The target is a DUF2508 domain-containing protein from Clostridia.

Target sequence: MKLFQRGKGAEEDIYRRLSFDPDSNTLVEEIAQARQEIEDAYENFQNASDPDLIDCYIYRGNAAWKRYRFLLRQAKMI

Starting nanobody, numbered sequentially along the chain: EVQLVESGGRLVRTGGSLRLSCAASGFTLDFFLMGWFRQAPGKEREVVAAIVVLIPVAWHADFVKGRFTISRDNAKNTVYLQMNSLKPEDTAVYYCAAADDPPNPLSPEDYDYWGQGTQVTVSS

Folding the sequences together gives this model.
Amino acid sequence: MKLFQRGKGAEEDIYRRLSFDPDSNTLVEEIAQARQEIEDAYENFQNASDPDLIDCYIYRGNAAWKRYRFLLRQAKMI
Amino acid sequence: EVQLVESGGRLVRTGGSLRLSCAASGFTLDFFLMGWFRQAPGKEREVVAAIVVLIPVAWHADFVKGRFTISRDNAKNTVYLQMNSLKPEDTAVYYCAAADDPPNPLSPEDYDYWGQGTQVTVSS
């Protein structure tokens, strides 16, 4: 049985590879932070009722996602 | 080319349950957001639920909270909408949509890719 996560596990593969590179600790931390910021923004968005606050969290989530994608590209280049 | 194919829409009775699926194919880029929208005759298309695919984190419209749940299966590149406690006002064509740029999940205009829709009909 093929494990579907192999093609979709790029982040885990990146973490596994980076764990052997001591200069990569900052990058691993930044990726985890960006991921957490996306999660936080969308949970706050889910619980907000004020329209401006909803928009604020949407914008924060979009920015964190852009940073997350950039960091993953940087990690793949190492 | 990215394609989204909805399935699972059918006739159900009030109080029933139904699960919609949205299979995505043709990806060359990661999607940021996928969502379910619905459009009843004579009404505007409205957001039902959205999910940030890679995390995942889900959002649900207030009118479906507690009844509908969006979820995803990254291994199958598929997003689902579990619909419980169905009401006649849930009758609509349900559309799957996706965006590979950060969008406003409440705005259909921010979604880049759309399925052709699947009809859900809830009878009394």

All structures and outcomes here are computed rather than measured, and real binding may differ.

Trial 1, F32V/P105Q, is a predicted loss for binding. It shrinks an aromatic side chain in CDR1 and trades a CDR3 proline for a flexible amide. Neither the start nor the variant can be placed reliably on the target, so contacts offer no explanation. The start remains the reference, the design on which the next replacements are made and judged.

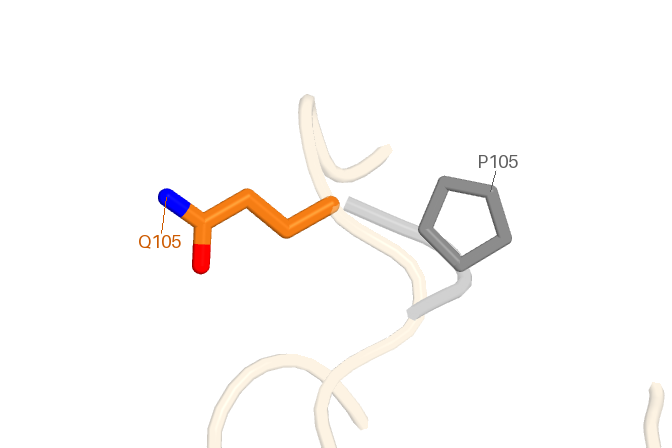
P105Q, with the old binder laid onto the new pose and the old side chain gray, the new one orange; target residues, blue in close-ups, are too distant to draw. Only one of the repeated predictions is pictured each time, with dashes for its possible hydrogen bonds; only those that persist from model to model count as bonds in the text.

Following F31I/F32Y in trial 2, predicted binding is enhanced, and this variant becomes the reference. A definite pose emerges, with CDR1's Ile31 against target Leu3 and Tyr32 against target Trp65. Aliphatic meets aliphatic and ring meets ring, both reasonable pairings, but neither replacement can be credited separately.

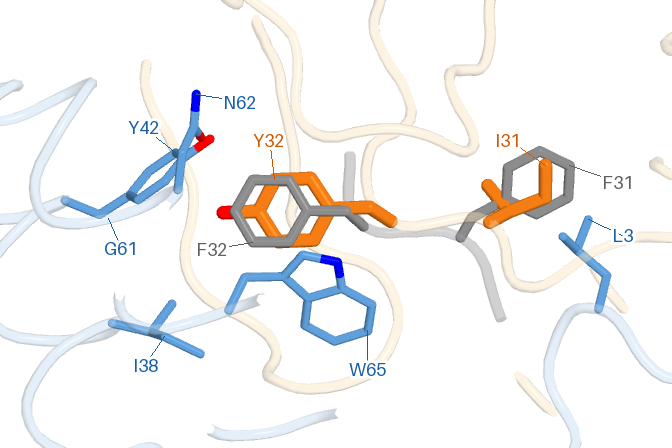
F31I/F32Y with target Leu3, Ile38, Tyr42, Gly61, Asn62 and Trp65.

Per the model, P105W in trial 3 probably impairs recognition of the target severely. In the reference, Pro105 of CDR3 nestles against target Phe45 and Ile58; with tryptophan, the binder has no reliable placement. A compact ring that also restrains the loop presumably suits this hydrophobic patch better than a bulky indole.

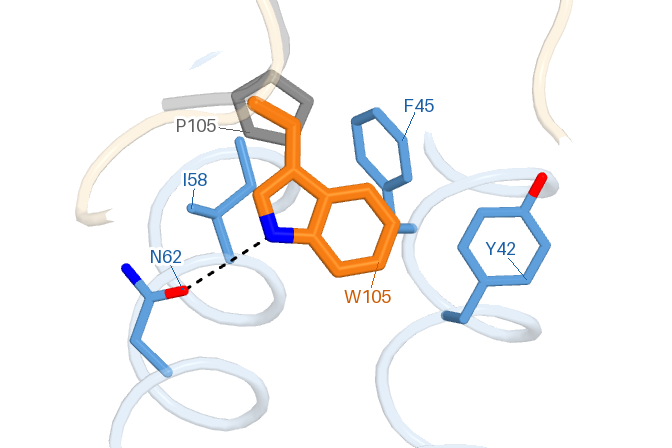
P105W with target Tyr42, Phe45, Ile58 and Asn62.

In trial 4, A58W/W59V is expected to leave the binder holding the target less tightly. In CDR2, Ala58 only grazes target Tyr42 and Gln46, while Trp59 lies across Tyr42, Phe45 and Gln46. Moving the indole back one position leaves the pose uncertain, perhaps because valine cannot cover that aromatic surface, or because position 58 lacks room.

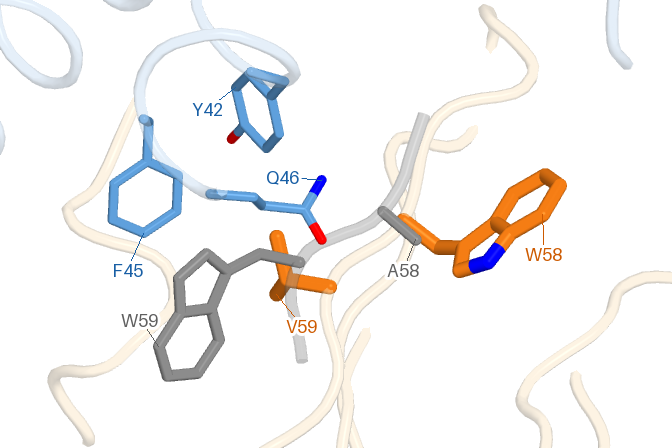
A58W/W59V with target Tyr42, Phe45 and Gln46.

Trial 5, Y32W, is a computed loss for binding. The binder's Tyr32 rests on target Trp65, and the variant no longer settles into a clear pose. Aromatic character alone seems insufficient at this CDR1 position, where the larger fused ring may fit poorly.

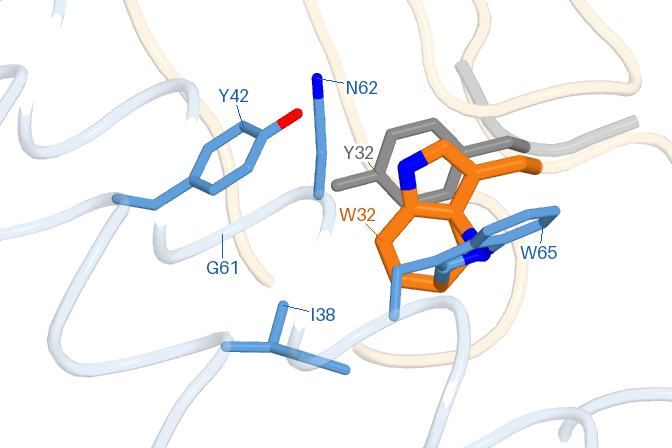
Y32W with target Ile38, Tyr42, Gly61, Asn62 and Trp65.

Following P102Y/L106Y in trial 6, modelled binding is sharply reduced. In the reference's CDR3, Pro102 sits against target Asn62, Trp65 and Lys66, and Leu106 meets Phe45. With both tyrosines, no dependable pose remains. Added bulk or the loss of proline's rigidity could be responsible.

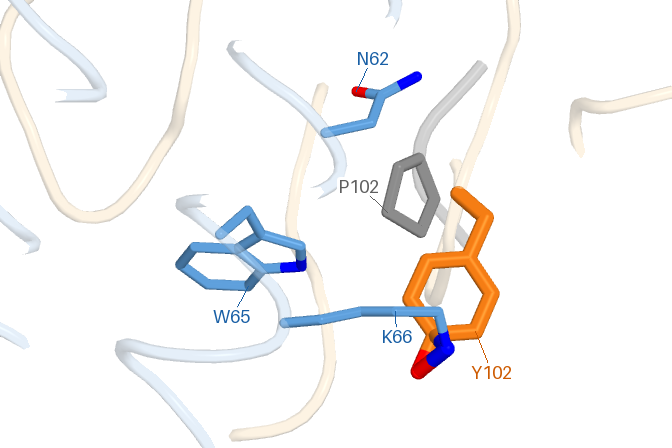
P102Y with target Asn62, Trp65 and Lys66.

The model suggests that D30S/D100R, in trial 7, impairs recognition. Asp30 in CDR1 forms a salt bridge with target Arg6, and Asp100 in CDR3 lies just within reach of target Arg69. The variant's placement is unresolved, but removing both acids and adding a positive charge plausibly works against these basic partners.

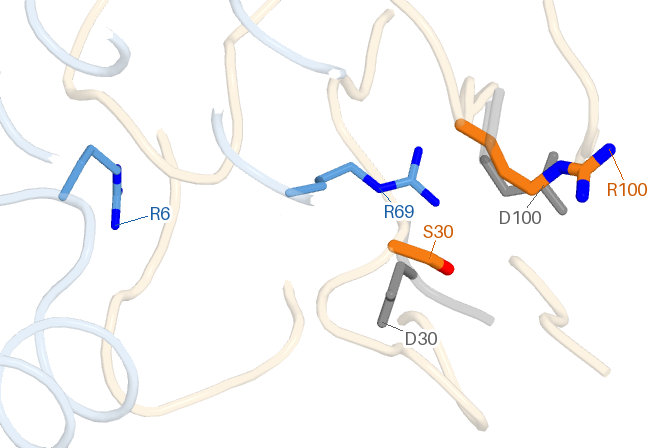
D30S/D100R with target Arg6 and Arg69.

In trial 8, I55V/P105L is predicted to loosen the binder's hold. Ile55 of CDR2 contacts target Arg35, Ile38, Glu39 and Tyr68, while Pro105 contacts Phe45 and Ile58; the variant cannot be positioned with confidence. Given trial 3, losing the proline is the likelier cause, although this pair does not isolate it.

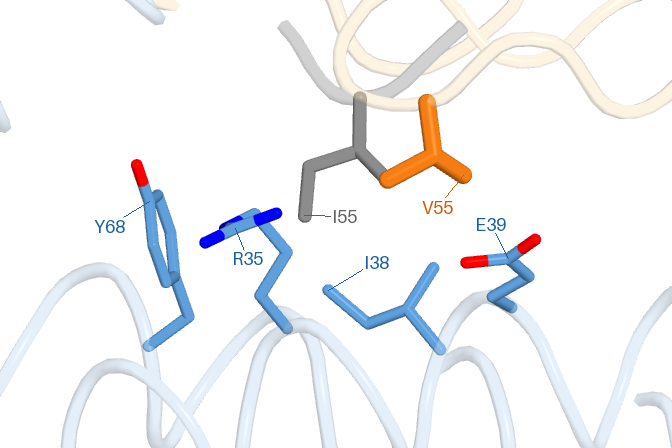
I55V with target Arg35, Ile38, Glu39 and Tyr68.

Following L29S in trial 9, predicted binding improves, and the replacement is carried into the reference. Neither leucine nor serine at this CDR1 position touches the target consistently, and the binder's framework Lys65 actually loses contact with target Gln46. The contacts do not explain the gain, which may be an indirect effect on loop shape.

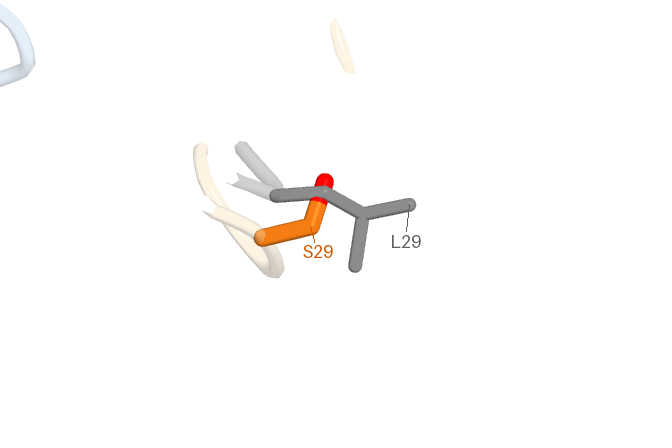
L29S, with no target residue near enough to draw.

Per the model, V52L/V53L in trial 10 probably impairs recognition. In CDR2, position 52 stays on target Tyr42, while position 53 keeps Phe4 but gives up Leu3. Nearby, the binder's Leu54 picks up target Gly7 and its Ile55 loses target Tyr68. Hydrophobicity is preserved, so the longer, differently branched leucines may simply seat the loop less well.

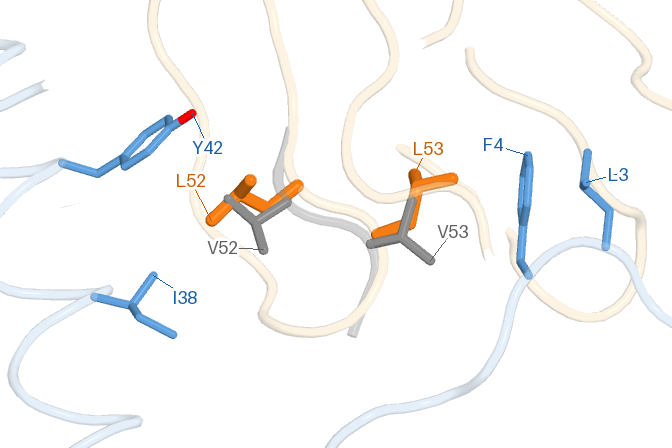
V52L/V53L with target Leu3, Phe4, Ile38 and Tyr42.

In trial 11, D100I/D101L is expected to leave the binder attached far less tightly. Asp100 only skims target Arg69, but its CDR3 neighbour Asp101 forms a salt bridge with target Lys66. Hydrocarbon side chains cannot pair with either charge, and the pose becomes indeterminate. Losing the salt bridge is a plausible cause, though Asp101 is never replaced alone.

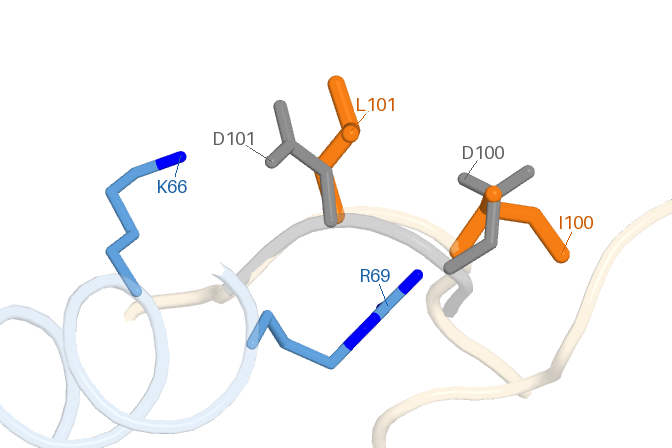
D100I/D101L with target Lys66 and Arg69.

Trial 12, V53E, is a predicted loss for binding. Valine touches target Leu3 and Phe4, whereas glutamate keeps only Phe4. New contacts from the binder's Leu54, Lys65 and Asn77, to target Tyr68, Gln46 and Phe4 respectively, do not compensate. A carboxylate probably pays a price for shedding water beside this nonpolar stretch.

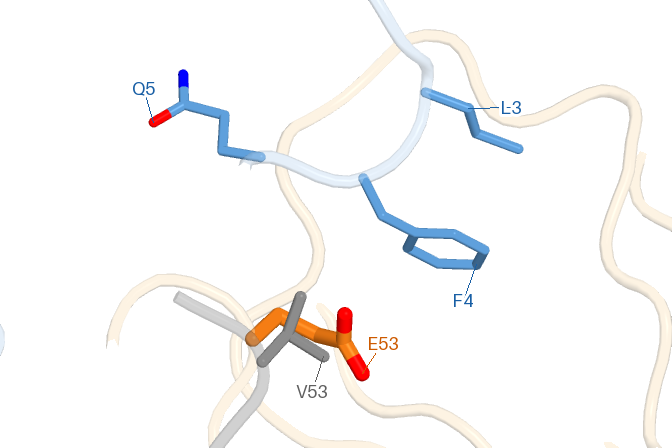
V53E with target Leu3, Phe4 and Gln5.

Following I55V/V57A in trial 13, computed binding is enhanced, making this the reference. Both CDR2 side chains shrink: Val55 keeps target Arg35, Ile38 and Glu39 but releases Tyr68, and Ala57 keeps Tyr42 but releases Glu39. Meanwhile in CDR1, Asp30 gains target Trp65, Leu33 gains target Tyr42, and Tyr32 forms a hydrogen bond to the backbone of target Gly61. Trimming one loop may let its neighbour settle closer.

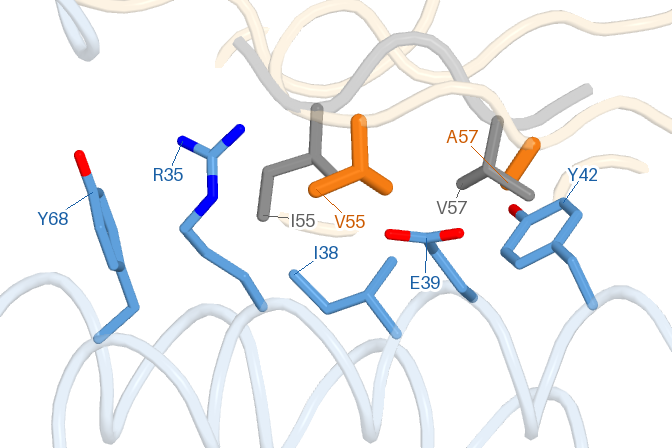
I55V/V57A with target Arg35, Ile38, Glu39, Tyr42 and Tyr68.

According to the model, T28R/L106V in trial 14 probably weakens recognition. Position 28 in CDR1 hydrogen-bonds to target Arg6 through its backbone, and arginine preserves that bond. In CDR3, Leu106 spans target Phe45 and Ile58, whereas valine scarcely reaches Phe45. The shorter reach could explain the result, as could a new positive charge near Arg6.

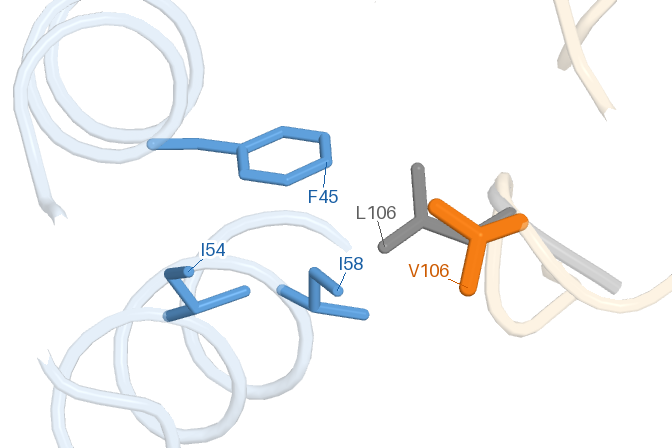
L106V with target Phe45, Ile54 and Ile58.

In trial 15, A57V is predicted to leave the binder less tightly bound. The restored valine keeps target Tyr42 and regains Glu39, but the binder's Pro56 loses Glu39 and its Leu54 picks up target Gly7. This isolates part of trial 13: alongside Val55, alanine is favored at position 57, possibly because extra bulk shifts CDR2 on the helix.

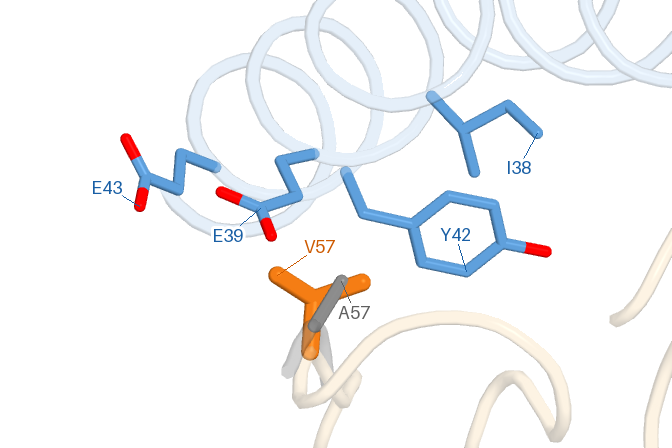
A57V with target Ile38, Glu39, Tyr42 and Glu43.

Trial 16, V53I, is about neutral for predicted binding, and the reference keeps valine. In this background either side chain leans on target Phe4, although the variant's framework Asn77 loses target Lys2. The position appears to tolerate an extra carbon when the side chain stays nonpolar and beta-branched.

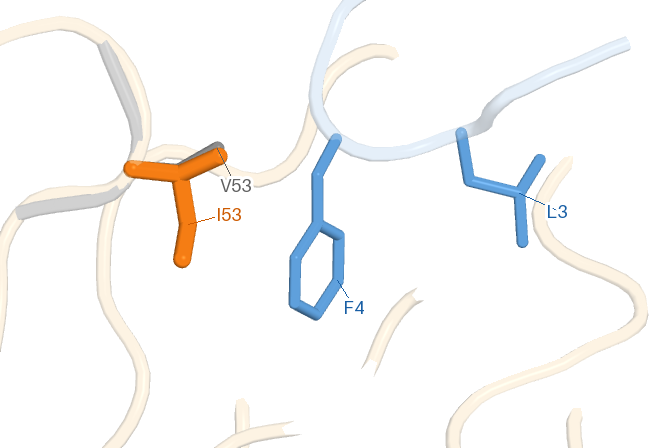
V53I with target Leu3 and Phe4.

Following L106I in trial 17, modelled binding is reduced. Isoleucine retains target Phe45 but misses Ile58. Farther away, the binder's Val55 gains target Tyr68, but Asp30 loses target Trp65, Leu54 loses target Arg35, and Tyr32 loses its hydrogen bond to target Gly61. Since these side chains are isomers, shape seems to matter, consistent with the valine in trial 14.

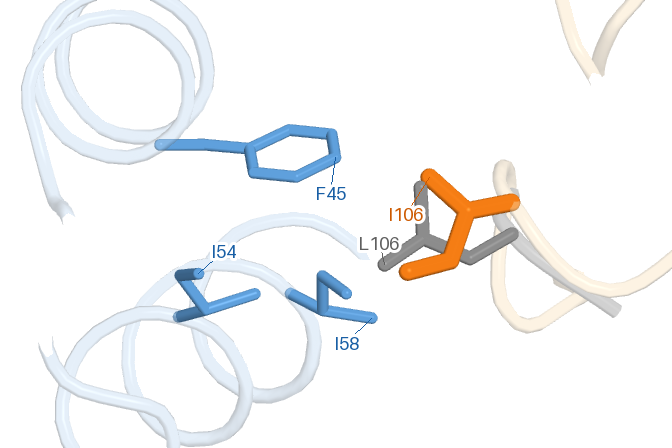
L106I with target Phe45, Ile54 and Ile58.

Per the model, D30K/V53D in trial 18 probably impairs recognition greatly. The reference sets Asp30 against target Trp65 and Val53 against target Phe4, while the variant has no trustworthy pose. An acid at position 53 echoes trial 12, and lysine may be repelled by target Arg6, but their shares cannot be separated.

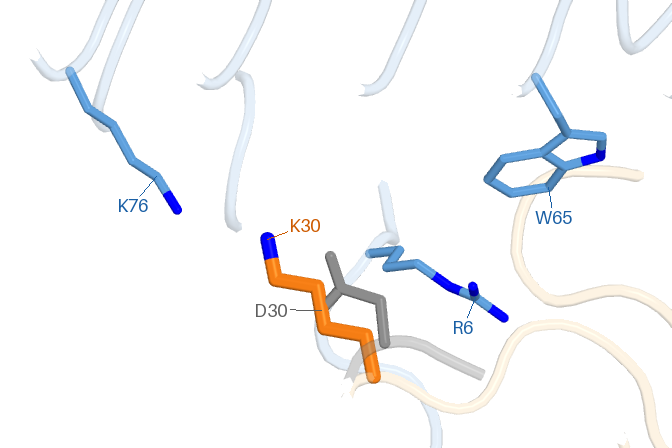
D30K with target Arg6, Trp65 and Lys76.

The best design overall is the reference from trial 13, carrying L29S/F31I/F32Y/I55V/V57A. It ranks far above the start, and its interface is predicted with moderate confidence.

Final sequence: EVQLVESGGRLVRTGGSLRLSCAASGFTSDIYLMGWFRQAPGKEREVVAAIVVLVPAAWHADFVKGRFTISRDNAKNTVYLQMNSLKPEDTAVYYCAAADDPPNPLSPEDYDYWGQGTQVTVSS

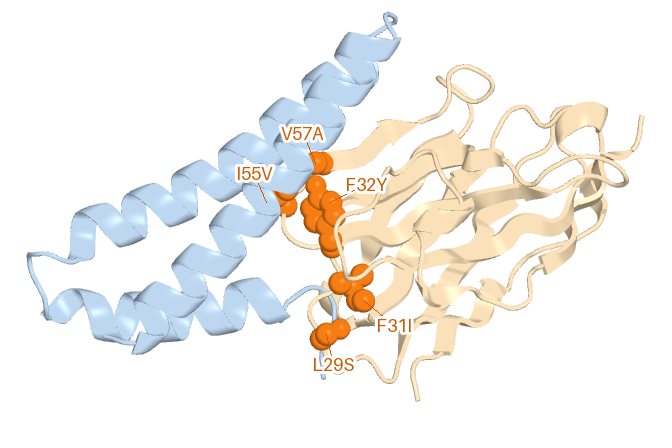
The whole final complex, with the target pale blue, the binder pale orange and side chains that differ from the start as orange spheres.

The predictions favor a binder that covers both the target's N-terminal loop and its helical surface. At the loop, target Leu3 and Phe4 take nonpolar partners: Phe27 and Ile31 for the former, and Met34 and a valine or isoleucine at 53 for the latter, with help from the framework. On the helices, the favored binder sets Tyr32 against target Ile38 and Trp65, hydrogen-bonded to Gly61, and Trp59 across target Tyr42, Phe45 and Gln46. Its CDR2 does best with compact side chains, Val52, Val55 and Ala57, while serine is preferred to leucine at 29 despite making no steady contact.

In CDR3, the predictions favor keeping the prolines at 102 and 105, a leucine at 106 that reaches both target Phe45 and Ile58, and an acid at 101 facing target Lys66. They disfavor tryptophan at binder positions 32 and 105, an acid at 53, valine at 57 and beta-branching at 106. With less certainty, since the evidence comes from paired replacements, they also argue against moving Trp59, putting tyrosines at 102 and 106, or stripping the binder's aspartates from beside the target's basic residues.